A binder for this site on YcgR, the flagellar brake protein of Thauera aminoaromatica, faced a surface of mixed chemistry. Short stretches of strand and helix presented aliphatic side chains, while the adjoining loops carried arginine, lysine and aspartate among further nonpolar residues. Covering such a surface displaces water from charged groups as well as hydrophobic ones, at a cost that new interactions must repay.

Target sequence: MAELSTPSPASPAPLDGGRGDELEKFTLRGARQILQLLQDLITHRGLITAHTGGGHSFMTAVLKVDEERGRVVLDPSPDPQANRRALAAPRLTCVTQLDGIRIQFPLVGLGEGQDKGRPALFAPLPAEMLRLQRREFYRLQVPLAHELSCLLKAEDLARKPVEVSARVIDIGAGGVAVVVPTGAAEFVIGGTLPACRLALPDGEPIELDLEVRNLNRQTQRNGTEQLRVGLRFAALPRAADTRIQRYIFKTERALNAKARGGL

Starting nanobody (VHH) sequence: QVQLVESGGGMVQPGGSLRLSCAASGATFRIYAMSWVRRAPGKGPEWVSYITPVGGSLYYADSVKGRFTISRDNAKNTLYLQMNSLKPEDTALYYCAHDQDWSDTGKFDIWGQGTQVTVSS

A model of the two together, with the target as the first chain:
């Protein structure tokens, strides 16, 4: 019987700055909160991905917090080139998980040295740490077969009302991403689309207000242009939030069961 | 909760080689500094080797330097000890352990059951 190799966990990518104002309420800036969270990482022995920029990263761990000197102490990489990149980088973006909670924090001023005769990397304590529960960052990729759609109440170039049925490509606790044909409506980053309707499989469409957060033009292989529109839920009633979370949970379970069951 | 299981021990002639393994059960995101420790018959524990959580540094007791190599595969949650040029004085029960003090050896938190290594003619 052949042994199946367990794949390594995927290196978690940092959450980008395009979501900065969504993430501010999950950002810890208090010195005591930061020290406690770092200590929790040490206690739980979390493996950390440190991103050095340019698509490079390395694995590390927090060995200890030197509170007296205001420093974190990291295990160097066994790859000397990774250590050189880390020391040359203006900052590291560290990403890890603690009991299903995503932790992200910057380190600046990284240096090398020894801790009681053992090689280590050192940095000042971070000024902030991001702490997110899974639902606060997770986006379900919507299966095409579900044909999830969102009816957008938008405006055309002449500022006249138009309704656009948009296919939902991903959904999370804070919003959706949809695709529409280029030119179907005018979207402005920061603009509000009131009284849109999100169609979920398990009942009547949800009426909700959406805010345009990002726009990305895409060209398909056949030359057809479409617009990816990132939409935030501006005010999400508790009942609607519950339905969205239930959809995400049920769909994820079904996809995971299908993957384990094989063909 | 982490459990450690050592394997790979056995009988070998002087000059021979063995590779010990220590399988750790638990989530891959829990990465400890690890040690190999041995107990010869009638003696107390002797620290053998130490590896940092991601393998940034490796350390050896003087009695085994140049002959033993510690390594780890964090994706498989496994610690290894390659033992070459074995001597009768290497005969012992070998344990893997979580090392709690990053800068000082000898403070161990969790131990395996051990695997016996016997080096004799």
């Amino acid at each position: 019987m052949a042994e199946l190799s367990t794949p390594s966990p995927a290196s978690p990518a940092p959450l980008d700055g395009g979501r900065g104002d969504e993430l501010e309420k999950f950002t810890l800036r208090g010195a005591r909160q930061i020290l406690q969270l770092l200590q929790d990482l040490i206690t739980h022995r979390g493996l950390i991905t440190a991103h050095t920029g340019g698509g490079h990263s390395f694995m590390t761990a927090v060995l200890k917090v030197d509170e007296e000197r205001g420093r974190v102490v990291l295990d160097p990489s066994p790859d000397p080139q990774a250590n050189r990149r880390a020391l040359a980088a203006p900052r590291l973006t560290c990403v890890t998980q603690l009991d299903g909670i995503r932790i992200q924090f910057p380190l600046v001023g990284l240096g090398e040295g020894q801790d009681k005769g053992r090689p280590a990397l050192f940095a000042p304590l971070p000024a902030e740490m991001l702490r997110l529960q899974r639902r606060e960052f997770y986006r379900l990729q919507v299966p095409l077969a579900h044909e999830l759609s969102c009816l957008l109440k938008a405006e055309d170039l002449a500022r006249k009302p138009v309704e656009v049925s948009a296919r939902v490509i991903d959904i999370g606790a804070g919003g959706v991403a949809v695709v529409v044909p280029t030119g179907a409506a005018e979207f402005v980053i920061g603009g509000t689309l009131p009284a849109c309707r999100l169609a979920l499989p398990d009942g009547e469409p949800i009426e909700l207000d959406l805010e345009v957060r990002n726009l990305n033009r895409q060209t398909q292989r056949n030359g057809t242009e479409q617009l990816r529109v990132g939409l935030r839920f501006a005010a999400l009633p508790r009942a609607a939030d519950t339905r969205i979370q239930r959809y995400i949970f049920k769909t994820e379970r079904a996809l995971n069961a299908k993957a384990r069951g094989g063909l | 909760q982490v459990q450690l299981v050592e394997s790979g021990g056995g009988m070998v002639q002087p000059g021979g080689s063995l590779r010990l393994s220590c399988a750790a059960s638990g989530a891959t995101f829990r990465i400890y500094a690890m040690s190999w420790v041995r107990r010869a018959p009638g003696k107390g524990p002797e620290w053998v080797s130490y590896i940092t959580p991601v393998g940034g540094s490796l350390y050896y007791a003087d009695s085994v330097k140049g002959r033993f190599t510690i390594s780890r595969d964090n994706a498989k949650n496994t610690l290894y000890l390659q033992m070459n040029s074995l001597k009768p004085e290497d005969t012992a029960l070998y344990y893997c352990a979580h090392d709690q003090d990053w800068s000082d050896t000898g403070k161990f938190d969790i131990w395996g059951q051990g695997t016996q290594v016997t080096v004799s003619s």

All structures and binding outcomes below were computed, and none was measured. Each mutant was made from, and ranked against, the best design up to that point, termed the template. Residues were numbered sequentially along each chain, without an antibody numbering scheme. All substitutions lay in the nanobody's binding loops, CDR1 to CDR3.

## Gln100Asp

Gln100Asp, in CDR3, left predicted affinity essentially unchanged. The glutamine had only grazed target Arg45, and the aspartate found no lasting partner despite its complementary charge. Elsewhere, binder Phe29 gained packing against target Ser8 and Ala10, but binder Trp102 lost its contacts with target Leu63 and Arg118, and binder Arg30 approached the like-charged target Arg253. These changes may have offset one another. The starting design remained the template.

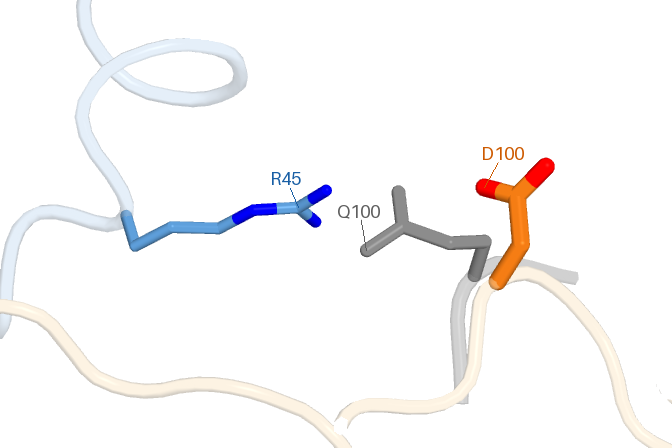
Gln100Asp is shown with target Arg45, the old side chain in gray, the new one in orange and the target residue in blue. Dashes in these pictures mark polar contacts in a single prediction; a bond that most other predictions lack is treated as absent in the text.

## Thr52His

The CDR2 substitution Thr52His was computed to be unfavorable. Threonine had formed a hydrogen bond with target Asp75, whereas the histidine mutant could not be placed reliably on the target. Histidine can also donate a hydrogen bond, so the bulk of its ring was the more plausible obstacle.

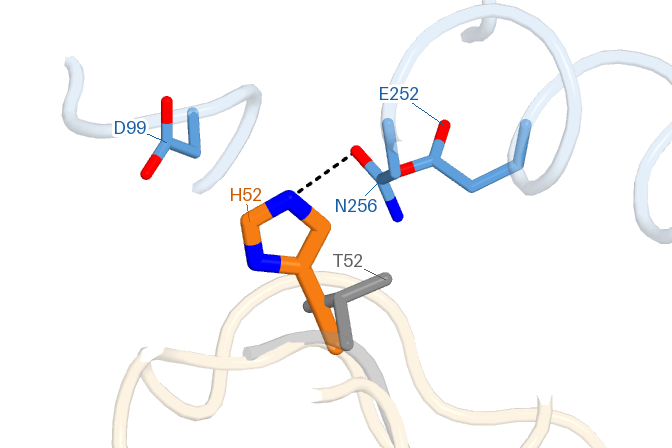
Thr52His is shown with target Asp99, Glu252 and Asn256, with the template superposed on the mutant pose.

## Thr52Ala

With Thr52Ala at the same position, predicted affinity was higher. Alanine gave up the hydrogen bond to target Asp75 and instead packed against that residue and target Leu63. The pose shifted: binder Gly55 gained a backbone hydrogen bond to Asp75, and binder Arg30 and Ile31 gained packing against target Leu47 and Arg45, respectively.

In exchange, binder Pro53 left Leu63, and backbone hydrogen bonds from binder Ile31 to Arg45 and from binder Trp102 to target Arg118 were lost. The smaller side chain probably let CDR2 settle so that its backbone could better engage the aspartate. This mutant became the template.

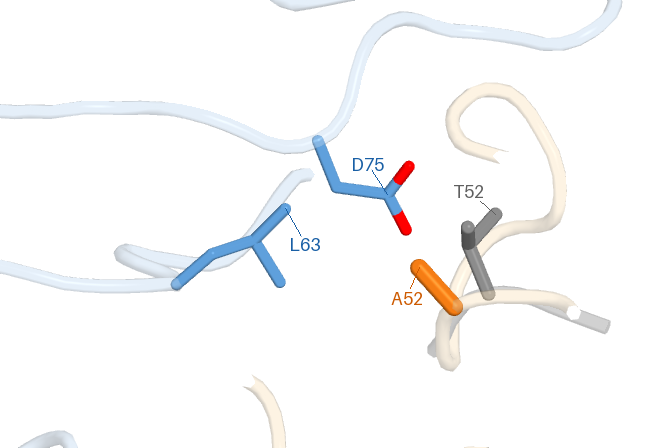
Thr52Ala is shown with target Leu63 and Asp75.

## Gln100Trp

Gln100Trp had a strongly negative predicted effect. In the current template, this CDR3 glutamine made a backbone hydrogen bond to target Arg45, but with tryptophan no dependable complex emerged. A backbone bond does not require a particular side chain, which suggested that the large indole disturbed the position of the loop.

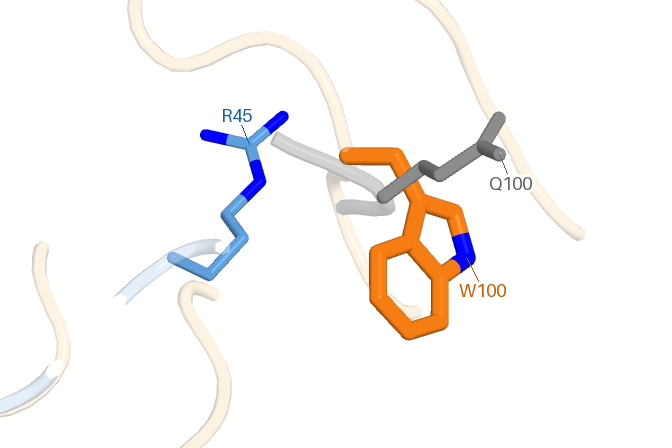
Gln100Trp is shown with target Arg45, with the template overlaid on the mutant pose.

## Ser57Ile

Ser57Ile, in CDR2, was expected to reduce affinity greatly. Serine had made a backbone hydrogen bond to target Asp75 and a further hydrogen bond to the backbone of target Pro119. The mutant's binding mode was uncertain. Isoleucine lacks the hydroxyl and adds a branched hydrocarbon, and either change could have disrupted this close polar arrangement.

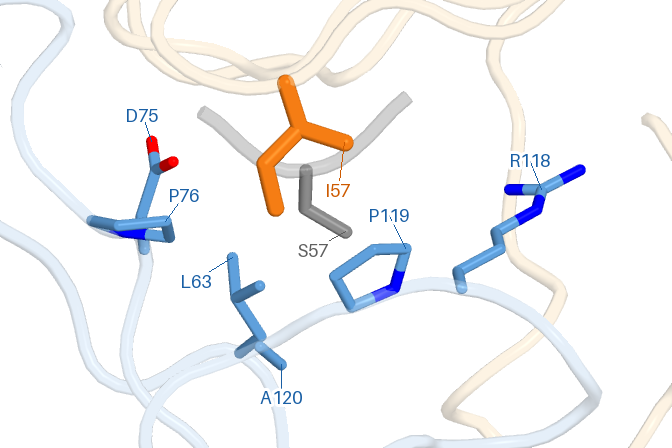
Ser57Ile is shown among target Leu63, Asp75, Pro76, Arg118, Pro119 and Ala120.

## Val54Ile

Predicted affinity was much lower for Val54Ile, also in CDR2. Valine had rested against target Met59, Thr60 and Asp75 while its backbone hydrogen-bonded to Asp75. Isoleucine is only one methylene larger, yet the mutant had no well-defined pose, suggesting that there was little spare room here.

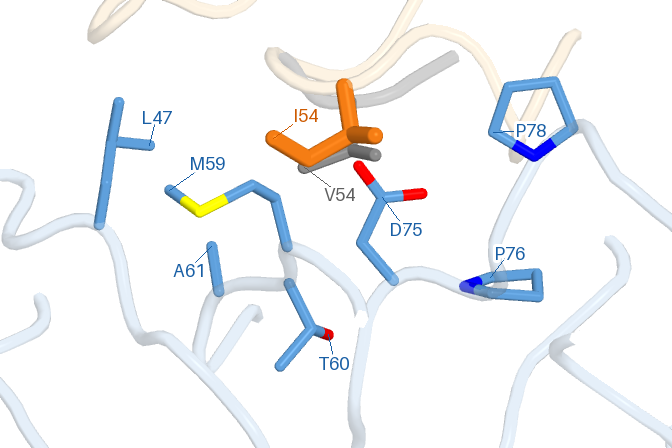
Val54Ile is shown with target residues including Leu47, Met59, Thr60 and Asp75.

## Trp102Met

In CDR3, Trp102Met was computed to be highly unfavorable. The indole had covered target Arg45, Leu47, Ala61, Val62 and Leu63, a largely nonpolar patch. No trustworthy pose was obtained with methionine, whose narrow, flexible side chain presumably could not replace a broad, rigid ring even though it is hydrophobic.

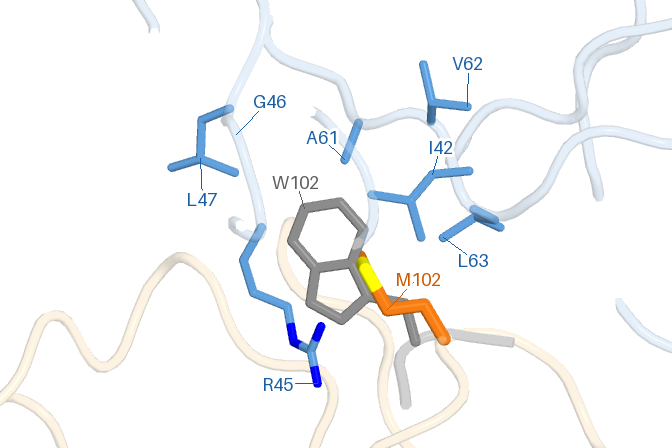
Trp102Met is shown with target Ile42, Arg45, Gly46, Leu47, Ala61, Val62 and Leu63.

## Tyr32Trp

The CDR1 substitution Tyr32Trp was expected to enhance affinity. Tyrosine had lain against target Arg45, whereas tryptophan made no persistent target contact. Binder Ser103 gained a backbone hydrogen bond to target Arg118, and binder Trp102 lost its packing with target Val62. The direct contacts did not explain the gain, although an indirect effect on CDR3 was possible. The substitution joined Thr52Ala in the template.

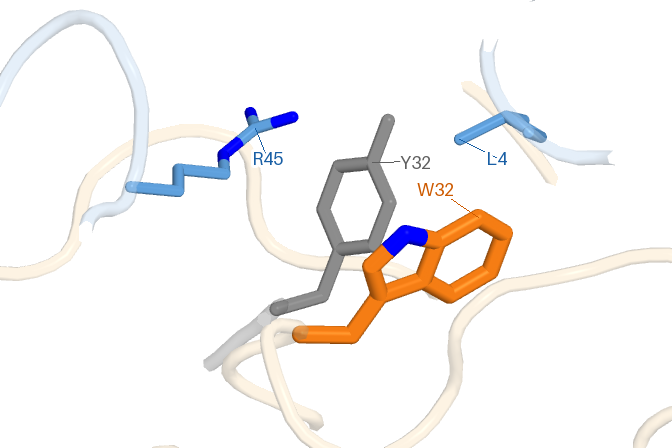
Tyr32Trp is shown with target Leu4 and Arg45.

## Trp32Met

For Trp32Met, the predicted effect was strongly negative. Although the tryptophan had no stable partner on the target, its replacement left the placement of the nanobody unresolved. Since tyrosine and tryptophan had both supported a defined complex, an aromatic ring here may have helped to organize the binding loops.

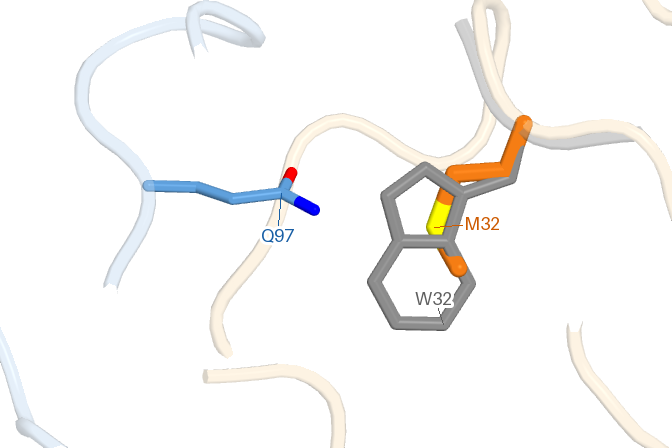
Trp32Met is shown with target Gln97, with the template superposed on the mutant pose.

## Trp102Tyr

Trp102Tyr lowered predicted affinity sharply. In this template the CDR3 tryptophan contacted target Arg45, Ala61 and Leu63, and the tyrosine mutant gave no reliable pose. Aromatic character alone appeared insufficient, perhaps because the phenol covers less surface and brings a hydroxyl to a mostly nonpolar patch.

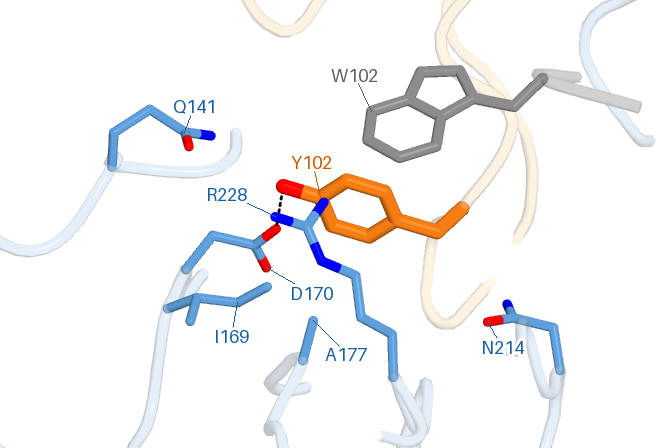
Trp102Tyr is shown with target Gln141, Ile169, Asp170, Ala177, Asn214 and Arg228, with the template overlaid on the mutant pose.

## Trp102Asp

Trp102Asp was computed to be very unfavorable. The indole's packing against target Arg45, Ala61 and Leu63 gave way to an ill-defined complex. Aspartate could in principle pair with the arginine, but it offers little to the aliphatic residues and is costly to desolvate. As with methionine and tyrosine, loss of the indole's broad surface was the simplest explanation.

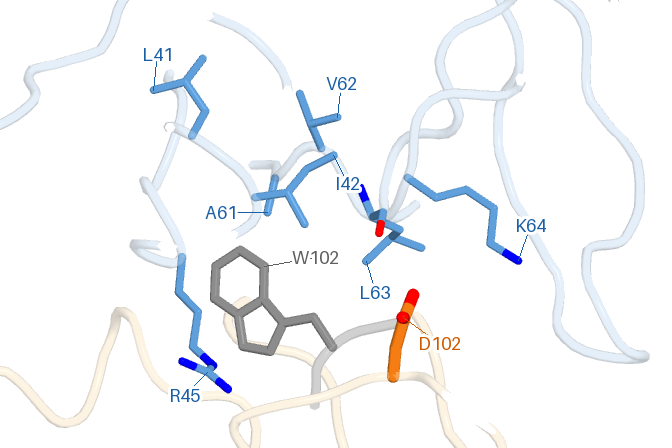
Trp102Asp is shown with target residues including Ile42, Arg45, Ala61, Leu63 and Lys64.

## His98Trp

At the base of CDR3, His98Trp was expected to reduce affinity substantially. Histidine had made only marginal contact with target Arg45, and the mutant could not be positioned with confidence. So small a contact was unlikely to account for the loss, and the indole may instead have crowded neighboring binder residues.

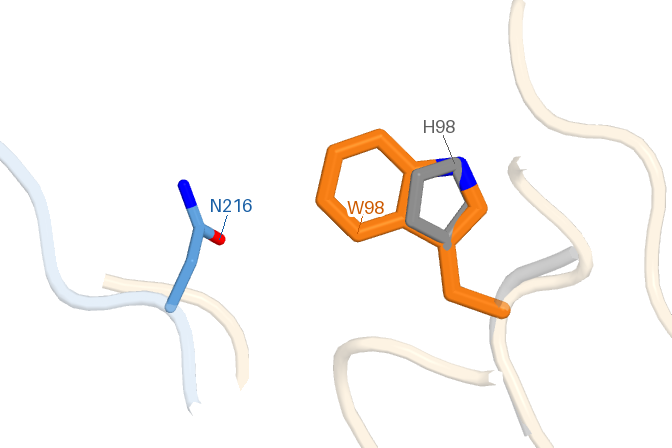
His98Trp is shown with target Asn216, with the template superposed on the mutant pose.

## His98Phe

The predicted effect of His98Phe was large and negative. The histidine had merely brushed target Arg45, yet no convincing complex was modelled with phenylalanine. This ring is only modestly larger than imidazole, so the loss of polar groups may have mattered as well as size.

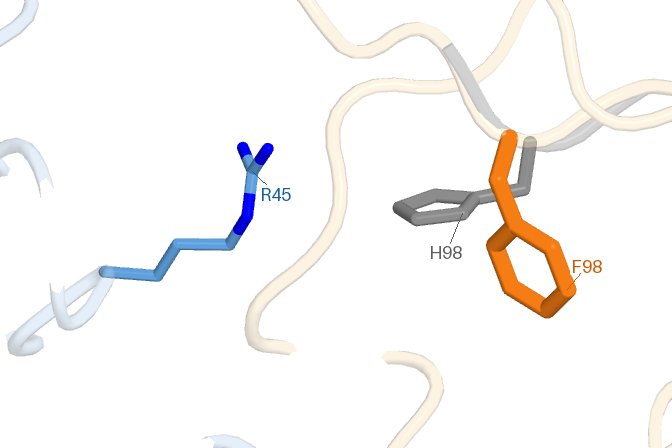
His98Phe is shown with target Arg45.

## His98Arg

His98Arg was computed to be favorable. The faint contact with target Arg45 disappeared, and the new arginine had no consistent target partner. Elsewhere, binder Trp32, Trp102 and Asp104 gained packing against target Arg45, Val62 and Arg118, respectively, while binder Ser103 lost its packing with target Lys64 and its backbone hydrogen bond to Arg118.

The benefit was therefore probably indirect. A flexible, polar side chain may have supported the loops in a way that tryptophan and phenylalanine could not. His98Arg was carried forward in the template.

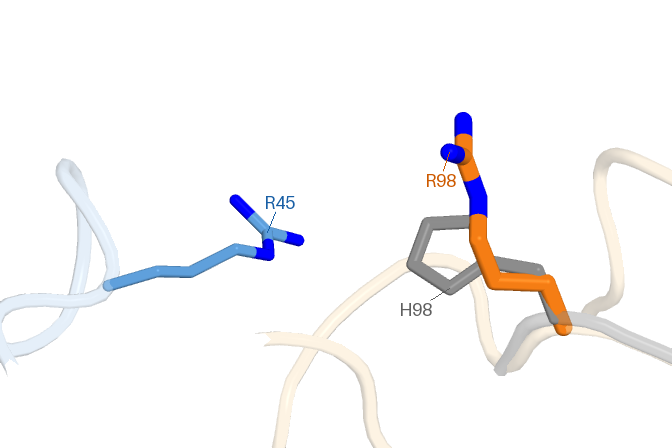
His98Arg is shown with target Arg45.

## Ala52Glu/Tyr59Asn

Predicted affinity was far lower for the CDR2 double mutant Ala52Glu/Tyr59Asn. Alanine had fitted against target Leu63 and Asp75, and tyrosine against target Gly117 and Arg118. The mutant's pose was too uncertain to assign new contacts. Glutamate would have brought bulk and a like charge next to Asp75, and asparagine would have offered less packing surface, but the two effects could not be separated.

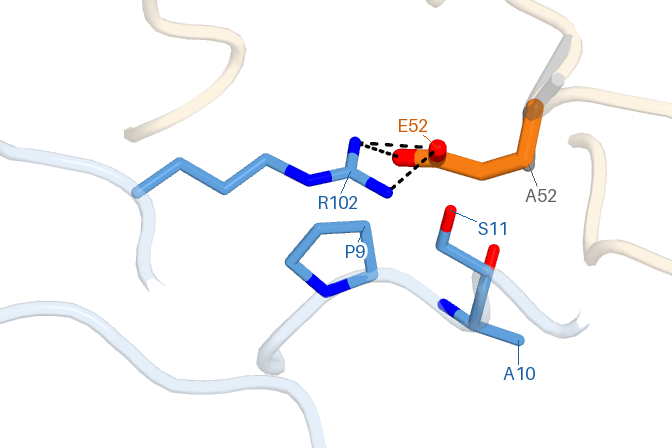
Ala52Glu is shown with target Pro9, Ala10, Ser11 and Arg102, with the template overlaid on the mutant pose.

## Tyr59Asp/Ser103Tyr

Tyr59Asp/Ser103Tyr, spanning CDR2 and CDR3, had a positive predicted effect. Where Tyr59 had lain against target Gly117 and Arg118, aspartate kept the packing with Arg118 and added a salt bridge to it. Ser103 had scarcely reached Arg118, whereas the new tyrosine packed against target Leu63, Lys64, Asp115 and Arg118. It also hydrogen-bonded to both the side chain and backbone of Asp115, and through its own backbone to Arg118.

Binder Asp104 exchanged its packing and salt bridge with Arg118 for a salt bridge with target Lys116. Both charge pairing and wider coverage plausibly suited this charged stretch of the target, although neither substitution was tested alone. The pair entered the template together.

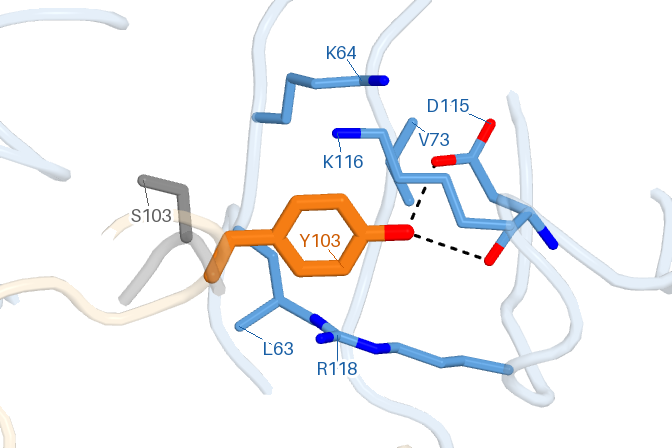
Ser103Tyr is shown with target Leu63, Lys64, Val73, Asp115, Lys116 and Arg118.

## Val54Ser

Val54Ser, in CDR2, was expected to reduce affinity. Serine retained the packing and backbone hydrogen bond with target Asp75, and added hydrogen bonds to Asp75 and the backbone of target Met59. Binder Ala75, in the framework, also gained contact with target Thr6. However, valine's packing against target Met59 and Thr60 was lost. The new bonds, which must compete with water, apparently did not repay that loss, and valine was retained.

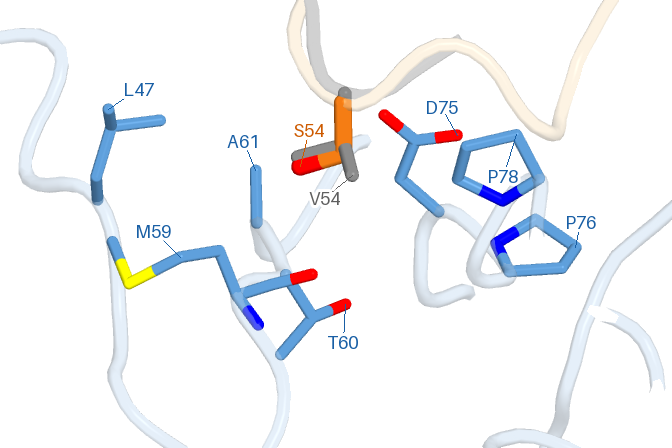
Val54Ser is shown with target residues including Met59, Thr60, Ala61 and Asp75.

## Final design and site preferences

The best design was the template obtained with Tyr59Asp/Ser103Tyr. Relative to the start it carried Tyr32Trp/Thr52Ala/Tyr59Asp/His98Arg/Ser103Tyr, and its predicted affinity was much higher. Its interface was modelled with confidence.

Final nanobody sequence: QVQLVESGGGMVQPGGSLRLSCAASGATFRIWAMSWVRRAPGKGPEWVSYIAPVGGSLDYADSVKGRFTISRDNAKNTLYLQMNSLKPEDTALYYCARDQDWYDTGKFDIWGQGTQVTVSS

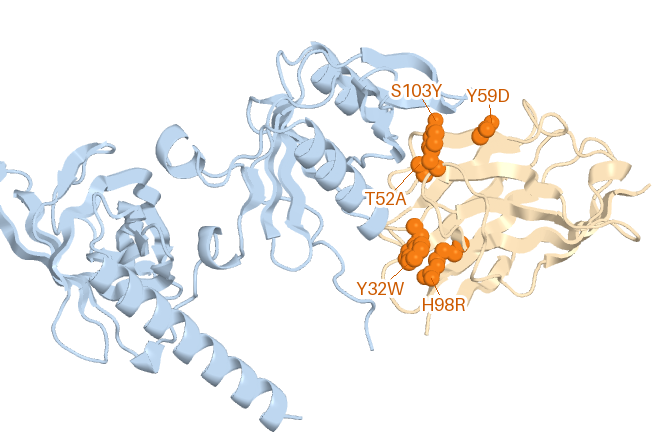
The final complex is shown with the target in pale blue, the nanobody in pale orange and the side chains that differ from the start as orange spheres.

The predictions favored tryptophan at binder position 102, spread over target Ile42, Arg45, Leu47, Ala61, Val62 and Leu63. They also favored a compact CDR2 that engaged target Asp75 through the backbone of binder residues 54 to 57. The preferred side chains there were a small alanine at 52, a closely fitting nonpolar valine at 54 and a hydrogen-bonding serine at 57.

Toward target Asp115, Lys116 and Arg118, the preferred binder combined an acid at 59 with tyrosine at 103, supported by its existing Tyr50 and Asp104. Around target Arg45 and Leu47, binder residues 30 to 32 and the backbone of Gln100 completed the interface. An aromatic residue at binder position 32, preferably tryptophan, and arginine at 98 were favored, possibly for their influence on loop shape.

The predictions argued against replacing binder Trp102, enlarging residues 52, 54 or 57, and trading the packing of Val54 for hydrogen bonds. They likewise disfavored methionine at 32, large nonpolar rings at 98 and tryptophan at 100.